Interviewer: What chemical problem does this site on a bacterial VOC family protein pose?

Designer: It mixes greasy and polar surfaces. Strands and loops display leucine, valine, phenylalanine and proline near histidines and acidic side chains. A binder has to cover the nonpolar parts without leaving buried polar groups short of partners.

Interviewer: The target sequence is: MNRKEQEQPWVTEKWGWKYHHLGIPTTNVMPDERYLPQFKFYVSGFPESPFGIEWMRFEDDSPMHELIKTVPHLAFEVENLDEELNKHAFEILTAPNSPMDQVRVAMIKHNGAPIELIEFRQKKS

The starting design, an 85-residue minibinder, is: SNYTKEELIQMFKQLESRYNWALIFIYREGPGSGGLTKEETEDLIDYIEDLIQQIEQLLDDPDYDKEKVEELLEQLKEAVEELRQ

This is the structural model for those sequences.
């Protein structure tokens, strides 16, 4: 594929996904980390990053999937998570779940890399 | 209630997991990005952290107070659901 003919990857131009963040595992202690005790890792950087960079520093015994702990992941907003997962033959790493009442997420695997899909739902009137 | 200690521990771990998932999104989007103000979100997080610490201490006691753990778990459940709005 010739990237000069496209401004954006297919997921944005053809599938309508919106870039959300790049999560990068690190061993460096970062400024202003927040610890997530159940997941045994520290998160930092995203709120102040104009590029959407989210740093993740895992403790040795973190229960997170090995791929998430070692390989950077891209995250995209999707309009309808179930529809996107049904349209495509993705390998699922984490089945759809709801971290907030108005949010659904899933993780897929592509070419050895984790991809996060996020649906922000509109509140019920 | 007839919950075993093992069942109470599993209920606690489930609530902690729900709380930590919510924390990731609150961190990303900012306190006050959901149905609560920034101050309400921060106060609720402090309250939840205190409940978690108390439940951990009670469950670590070989003679744990089952009724107190059940009471605190109900309070934790309500707080986590409020946070997730």
């Amino acid at each position: 594929m010739n990237r000069k003919e496209q401004e954006q990857p297919w997921v944005t131009e053809k599938w309508g996904w919106k870039y959300h963040h790049l999560g990068i595992p690190t061993t460096n202690v970062m400024p202003d980390e927040r610890y997530l005790p159940q997941f045994k890792f520290y998160v930092s950087g995203f709120p102040e990053s104009p590029f959407g960079i989210e740093w993740m520093r895992f403790e040795d015994d973190s229960p997170m999937h090995e791929l998430i702990k070692t390989v950077p992941h891209l995250a995209f907003e999707v309009e309808n998570l179930d529809e996107e997962l049904n349209k495509h033959a993705f390998e699922i790493l984490t089945a759809p779940n709801s971290p907030m009442d108005q949010v659904r997420v899933a993780m897929i695997k592509h070419n050895g890399a984790p991809i996060e899909l996020i649906e922000f739902r509109q509140k019920k009137s | 209630s007839n919950y075993t200690k093992e069942e109470l521990i599993q209920m606690f771990k489930q609530l902690e997991s729900r709380y930590n998932w919510a924390l990731i999104f609150i961190y990303r989007e900012g306190p006050g990005s959901g149905g609560l103000t920034k101050e309400e979100t921060e106060d609720l997080i402090d309250y939840i952290e205190d409940l978690i610490q108390q439940i951990e201490q009670l469950l670590d006691d070989p003679d744990y107070d089952k009724e107190k753990v059940e009471e605190l778990l109900e309070q934790l459940k309500e707080a986590v659901e409020e946070l997730r709005q």

How should we read the comparisons?

Designer: All structures and binding outcomes here are computed estimates, and none has been measured. The binder meets the target mainly through its first helix, with help from the end of its third. Every swap is in the binder, and each mutant is compared with the incumbent, the best design so far.

Interviewer: What happens with histidine in place of Glu29?

Designer: The mutant ranks lower. Glu29, on the first helix, hydrogen-bonds to target His20 and rests against target Phe120, whereas histidine only grazes them. Binder Phe25 also loses contact with target Pro99 and Val105. The carboxylate is probably the better partner for His20.

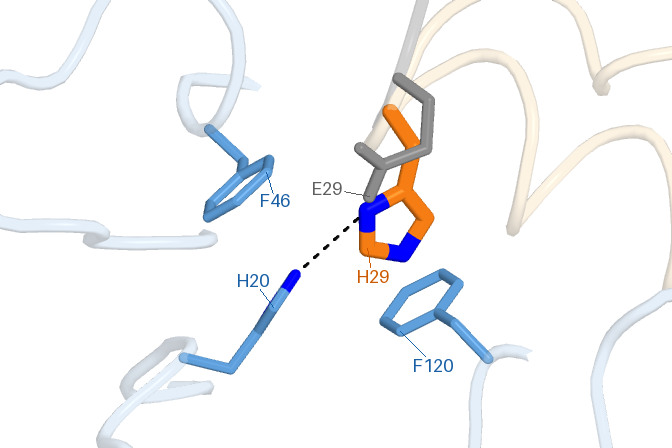
Histidine in place of Glu29 near target His20, Phe46 and Phe120, with the old side chain gray, the new one orange and target residues blue. Only one of the repeated predictions is pictured each time, with dashes for its possible hydrogen bonds; the discussion ignores those that don't recur across predictions.

Interviewer: And leucine in place of Asn20, together with tyrosine in place of Phe25?

Designer: The predicted effect is strongly negative, and no reliable complex emerges. Binder Asn20 lies against target Leu36, Gln38 and Phe39, while Phe25 covers target Pro99, Val103, Val105, Ile118 and Phe120. A hydroxyl could be costly in that greasy patch, but either swap may be responsible.

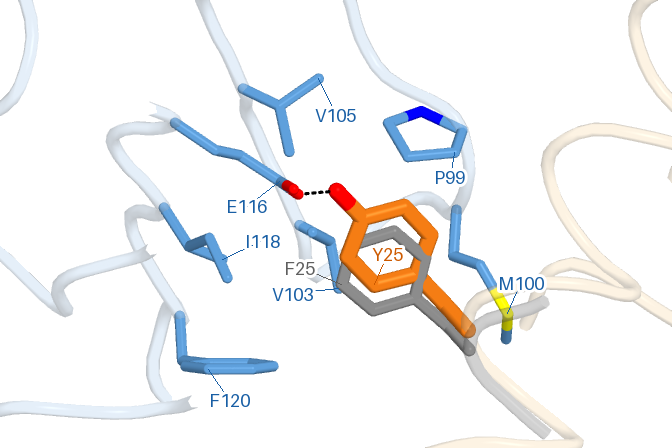
Tyrosine in place of Phe25, with target Pro99, Val103, Val105, Ile118 and Phe120.

Interviewer: How does glutamate in place of Tyr27 fare?

Designer: It ranks far lower, with no dependable placement on the target. The tyrosine lies against target Arg34, Val43, Ser44 and Pro47 and hydrogen-bonds to the target backbone from Ser44 to Phe46. Glutamate might seem a match for Arg34, but it probably cannot replace the ring's broad surface.

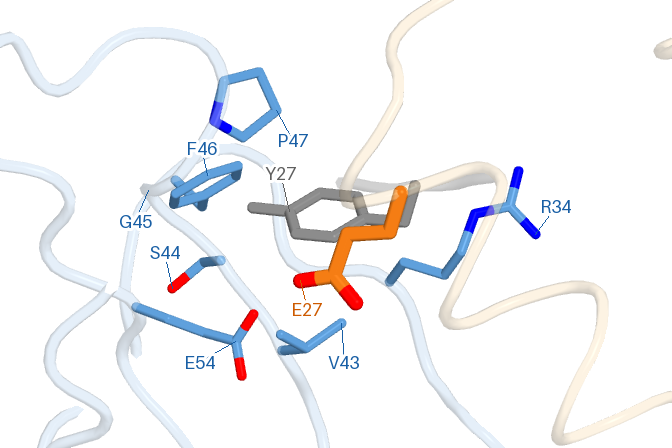
Glutamate in place of Tyr27, overlaid on the earlier pose beside target Arg34, Val43 and Pro47.

Interviewer: Suppose glutamate in place of Tyr27 comes with glutamate in place of Lys13?

Designer: Again the predicted effect is strongly negative, and the binding position is uncertain. Binder Lys13 only brushes target Gln38. Since the Tyr27 swap does this much damage alone, we learn little about Lys13.

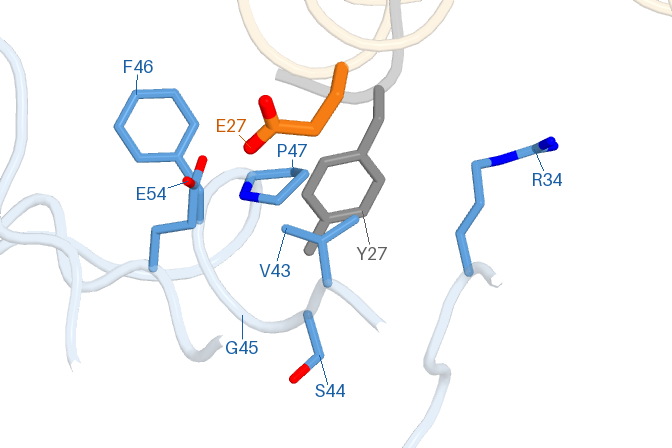
Glutamate in place of Tyr27, superimposed on the earlier pose near target Arg34, Ser44 and Phe46.

Interviewer: What about isoleucine in place of Arg28 and arginine in place of Gln85?

Designer: That mutant ranks much lower and yields no trustworthy complex. Binder Arg28 forms salt bridges with target Glu54 and Glu116, hydrogen-bonds to target His21 and leans on target Phe46. Isoleucine has no charge to offer those acids. Gln85, at the binder's tip, hardly reaches target Met100 and Asp101, so I suspect the loss of Arg28, though the swaps are not separated.

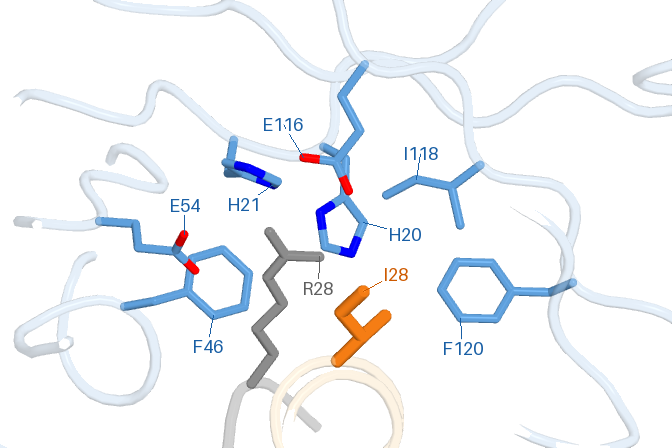
Isoleucine in place of Arg28, set on the earlier pose among target His21, Phe46, Glu54 and Glu116.

Interviewer: Take glutamine in place of Leu23, plus methionine in place of Ile26.

Designer: The predicted effect is large and negative, with no clear docking arrangement. On the first helix, Leu23 meets target Leu36 and Ile26 meets target Met100. Glutamine makes one greasy contact polar and methionine makes the other more flexible; either could matter.

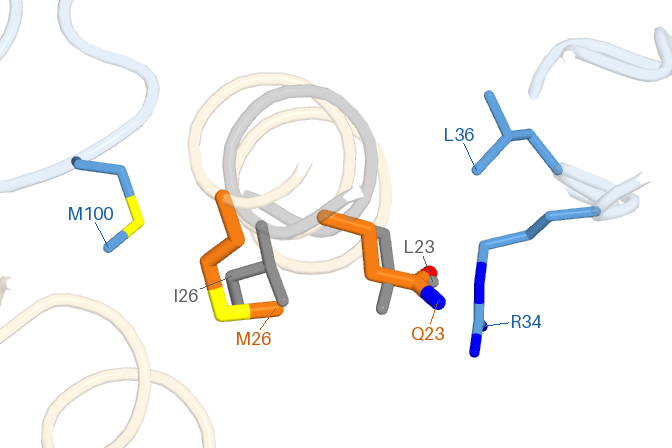
Glutamine in place of Leu23 and methionine in place of Ile26, overlaid on the earlier pose with target Arg34, Leu36 and Met100.

Interviewer: What does leucine in place of Ala22 do?

Designer: It ranks far lower, and the complex cannot be placed with confidence. The alanine sits just at the edge of target Pro99 and Met100. Such a light contact may mean there is room for only a small side chain, so that leucine crowds the loop or the binder's own helices.

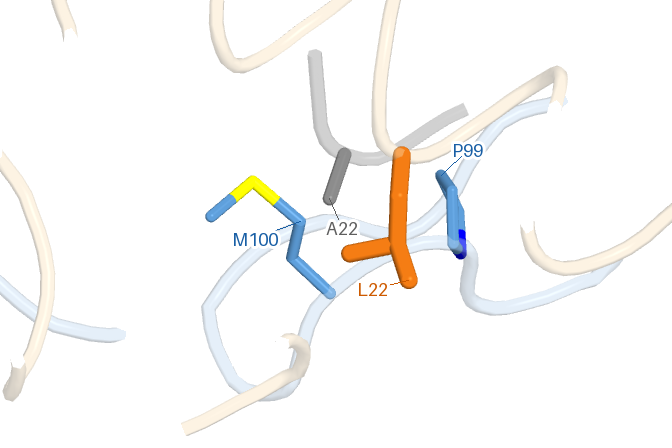
Leucine in place of Ala22, beside target Pro99 and Met100.

Interviewer: And glutamine in place of Ala22, with valine in place of Arg28?

Designer: Here the predicted effect is heavily negative, without a credible bound structure. Glutamine adds bulk near target Pro99, and valine gives up the charge that pairs with target Glu54 and Glu116. Either could be enough.

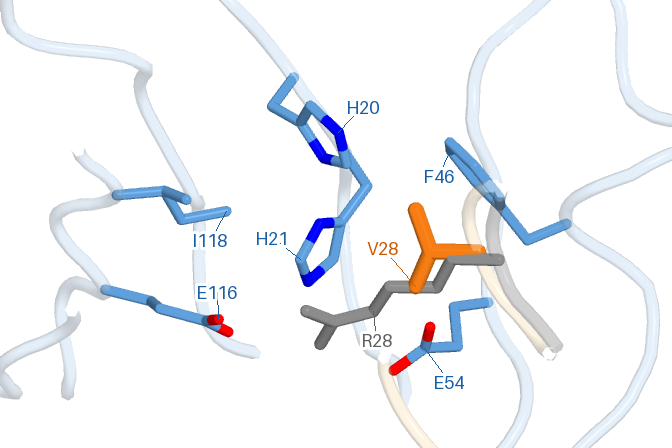
Valine in place of Arg28, laid on the earlier pose near target Phe46, Glu54 and Glu116.

Interviewer: How about asparagine in place of Arg18?

Designer: This mutant ranks higher and becomes the incumbent. Arg18, on the first helix, only skims target Pro99, and asparagine makes no lasting target contact. Elsewhere, binder Tyr27 gains contact with target Leu36 and binder Arg28 with target His20, while binder Glu81 no longer sits close to the like charge of target Asp101. Shedding a long side chain may let the binder settle better.

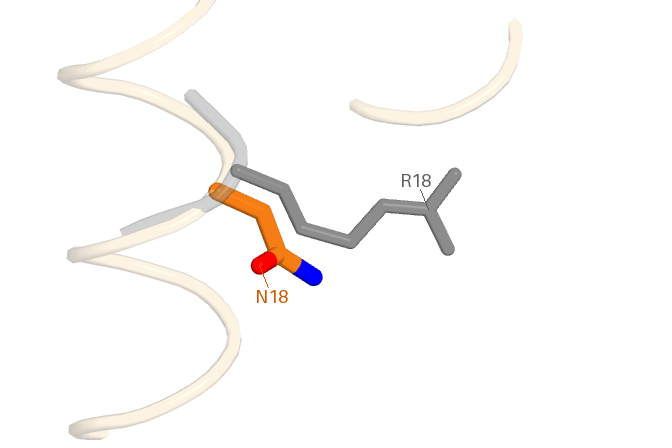
Asparagine in place of Arg18, with no target residue near enough to draw.

Interviewer: With that carried forward, what about phenylalanine in place of Trp21?

Designer: The predicted effect is sharply negative. Tryptophan spans target Phe39 and Pro99, but the smaller ring keeps only Pro99. Binder Arg28 also loses its packing against target His20, and binder Glu29 its hydrogen bond there. The larger ring seems to brace the helix between the two target loops.

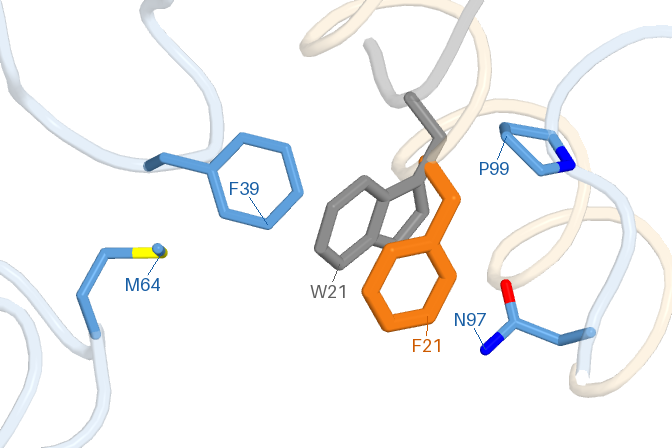
Phenylalanine in place of Trp21, with target Phe39, Met64, Asn97 and Pro99.

Interviewer: What comes of lysine in place of Gln10 and glutamine in place of Glu49?

Designer: The pair ranks far higher, and both swaps join the incumbent. Binder position 10 has no persistent target contact before or after. Position 49, on the second helix, goes from none to a faint touch on target Pro37 and Gln38. These contacts do not explain the gain. Both swaps make the binder less negative, which might suit the target's acidic groups, but neither can be credited alone.

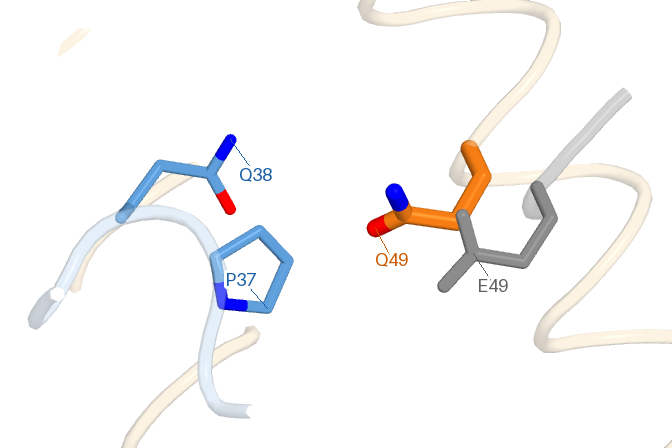
Glutamine in place of Glu49, near target Pro37 and Gln38.

Interviewer: And methionine in place of Leu23, with glutamate in place of Gln85?

Designer: Against the new incumbent, it ranks much lower. Methionine trades target Leu36 for Arg34, and glutamate sits loosely by target Gln102 and Asp101, a like charge. Binder Tyr27 gains hydrogen bonds to the target backbone at Ser44 and Gly45. However, binder Asn20 loses the incumbent's backbone hydrogen bonds at target Gln38 and Phe39, and binder Ile24 leaves target Phe41. The helix may have shifted, through either swap.

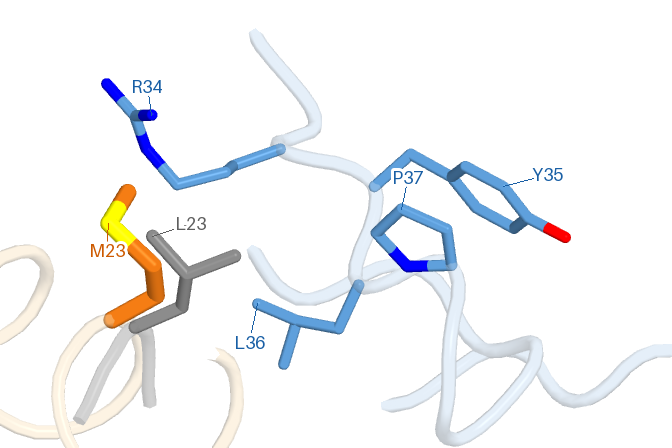
Methionine in place of Leu23, alongside target Arg34, Tyr35, Leu36 and Pro37.

Interviewer: Consider phenylalanine in place of both Ile24 and Arg28.

Designer: The predicted effect is strongly negative, leaving no convincing complex. Binder Ile24 nestles among target Leu36, Phe39 and Phe41, where a ring may be too bulky. At position 28, a ring cannot form the salt bridges. The two costs cannot be told apart.

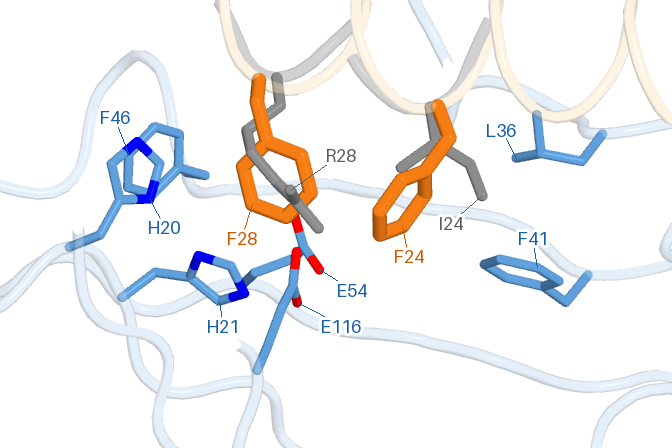
Phenylalanine in place of Ile24 and Arg28, overlaid on the earlier pose with target Leu36, Phe41, Glu54 and Glu116.

Interviewer: What of glutamate in place of Tyr27, combined with lysine in place of Arg28?

Designer: Far lower is where it ranks, with its position on the target unresolved. It loses the ring that now lies on target Arg34, Leu36 and Val43. Lysine keeps a positive charge for target Glu54 and Glu116, but the Tyr27 swap is so damaging alone that we cannot judge whether lysine would serve.

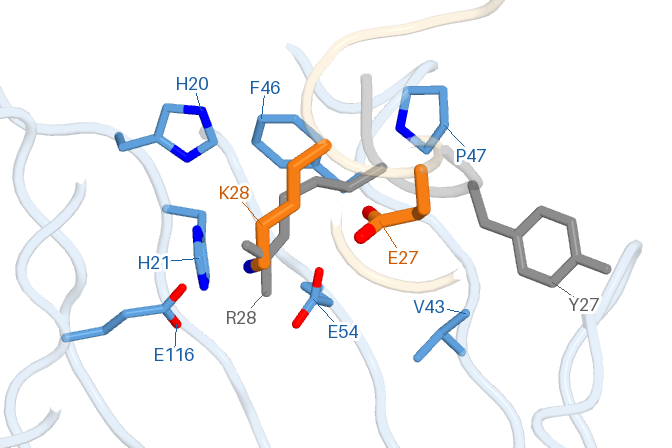
Lysine in place of Arg28 and glutamate in place of Tyr27, set on the earlier pose near target Val43, Glu54 and Glu116.

Interviewer: How does glycine in place of Ala22 compare?

Designer: The predicted effect is negative. Like alanine, glycine just grazes target Pro99 and Met100. Binder Tyr19, Trp21 and Phe25 pick up contacts with target Gln38, Met64 and Phe120 respectively, but binder Arg84 loses its salt bridge to target Asp101. Alanine may be the best compromise, small enough to fit and better than glycine at supporting a helix.

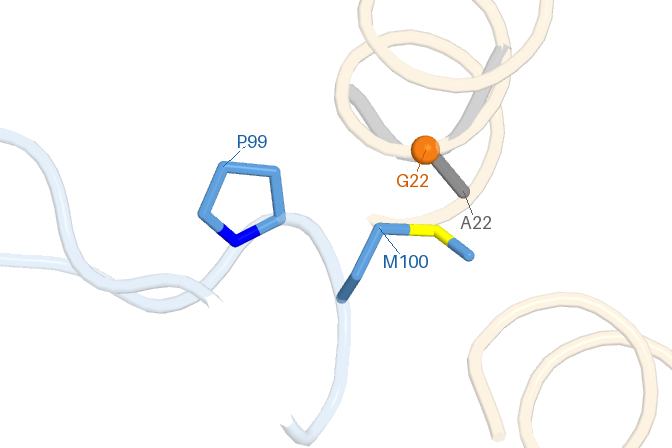
Glycine in place of Ala22, next to target Pro99 and Met100.

Interviewer: And aspartate in place of Arg28?

Designer: It ranks far lower, and no reliable binding arrangement appears. This swap isolates position 28. Aspartate is too short to reproduce arginine's packing on target His20, His21 and Phe46, and it presents a negative charge to target Glu54 and Glu116, probably turning attraction into repulsion.

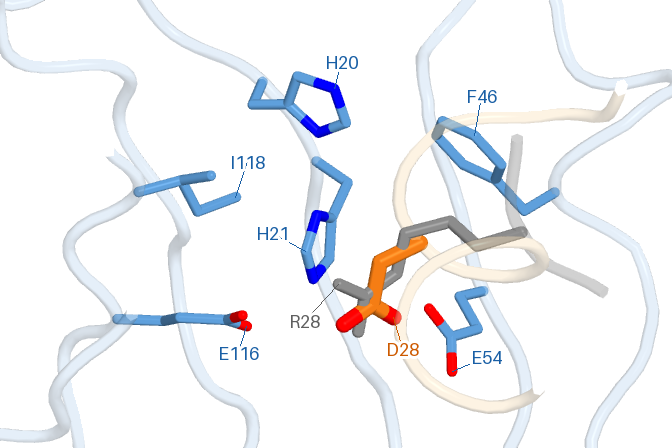
Aspartate in place of Arg28, among target His20, His21, Phe46, Glu54 and Glu116.

Interviewer: What about leucine in place of Tyr27 and proline in place of Arg84?

Designer: The predicted effect is severely negative, with no well-defined complex. Leucine offers less surface to target Arg34, Leu36 and Val43. Arg84, on the binder's third helix, hydrogen-bonds to the target backbone at Ser98, Pro99 and Asp101 and forms a salt bridge with Asp101. Proline lacks both that charge and a backbone NH. Either swap could account for the drop.

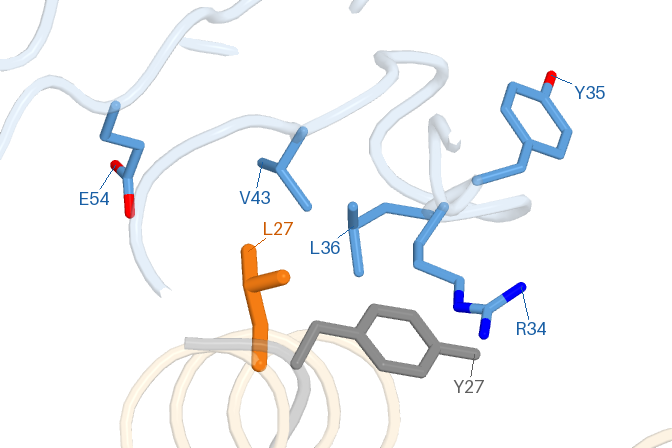
Leucine in place of Tyr27, superimposed on the earlier pose beside target Arg34, Leu36 and Val43.

Interviewer: Which design comes out best overall?

Designer: The one with lysine in place of Gln10, asparagine in place of Arg18 and glutamine in place of Glu49. It ranks far higher than the start, and its interface is predicted with confidence.

Its sequence is: SNYTKEELIKMFKQLESNYNWALIFIYREGPGSGGLTKEETEDLIDYIQDLIQQIEQLLDDPDYDKEKVEELLEQLKEAVEELRQ

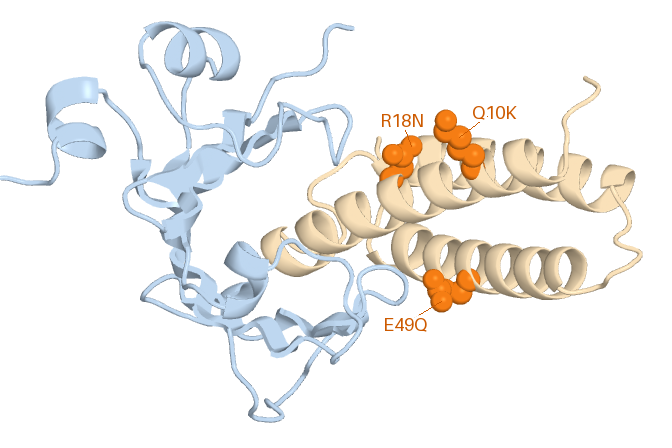
The final complex, with the target pale blue, the binder pale orange and the side chains that differ from the start as orange spheres.

Interviewer: So what does this target want from a binder?

Designer: The predictions favor a helix with aromatic and aliphatic side chains at the center and matched charges alongside. Single swaps support a large ring at binder position 21, bridging target Phe39 and Pro99; tyrosine at 27, over target Arg34, Leu36 and Val43; arginine at 28, facing target Glu54 and Glu116; glutamate at 29, for target His20; and a small alanine at 22.

The modelled interface also relies on nonpolar Leu23, Ile24, Phe25 and Ile26, with Asn20 and Arg84 hydrogen-bonding to target loops, though these change only in paired swaps. The predicted gains come from the periphery, leaving all those residues intact. The predictions argue against acids at binder positions 27 and 28, a smaller ring at 21, and either bulk or glycine at 22.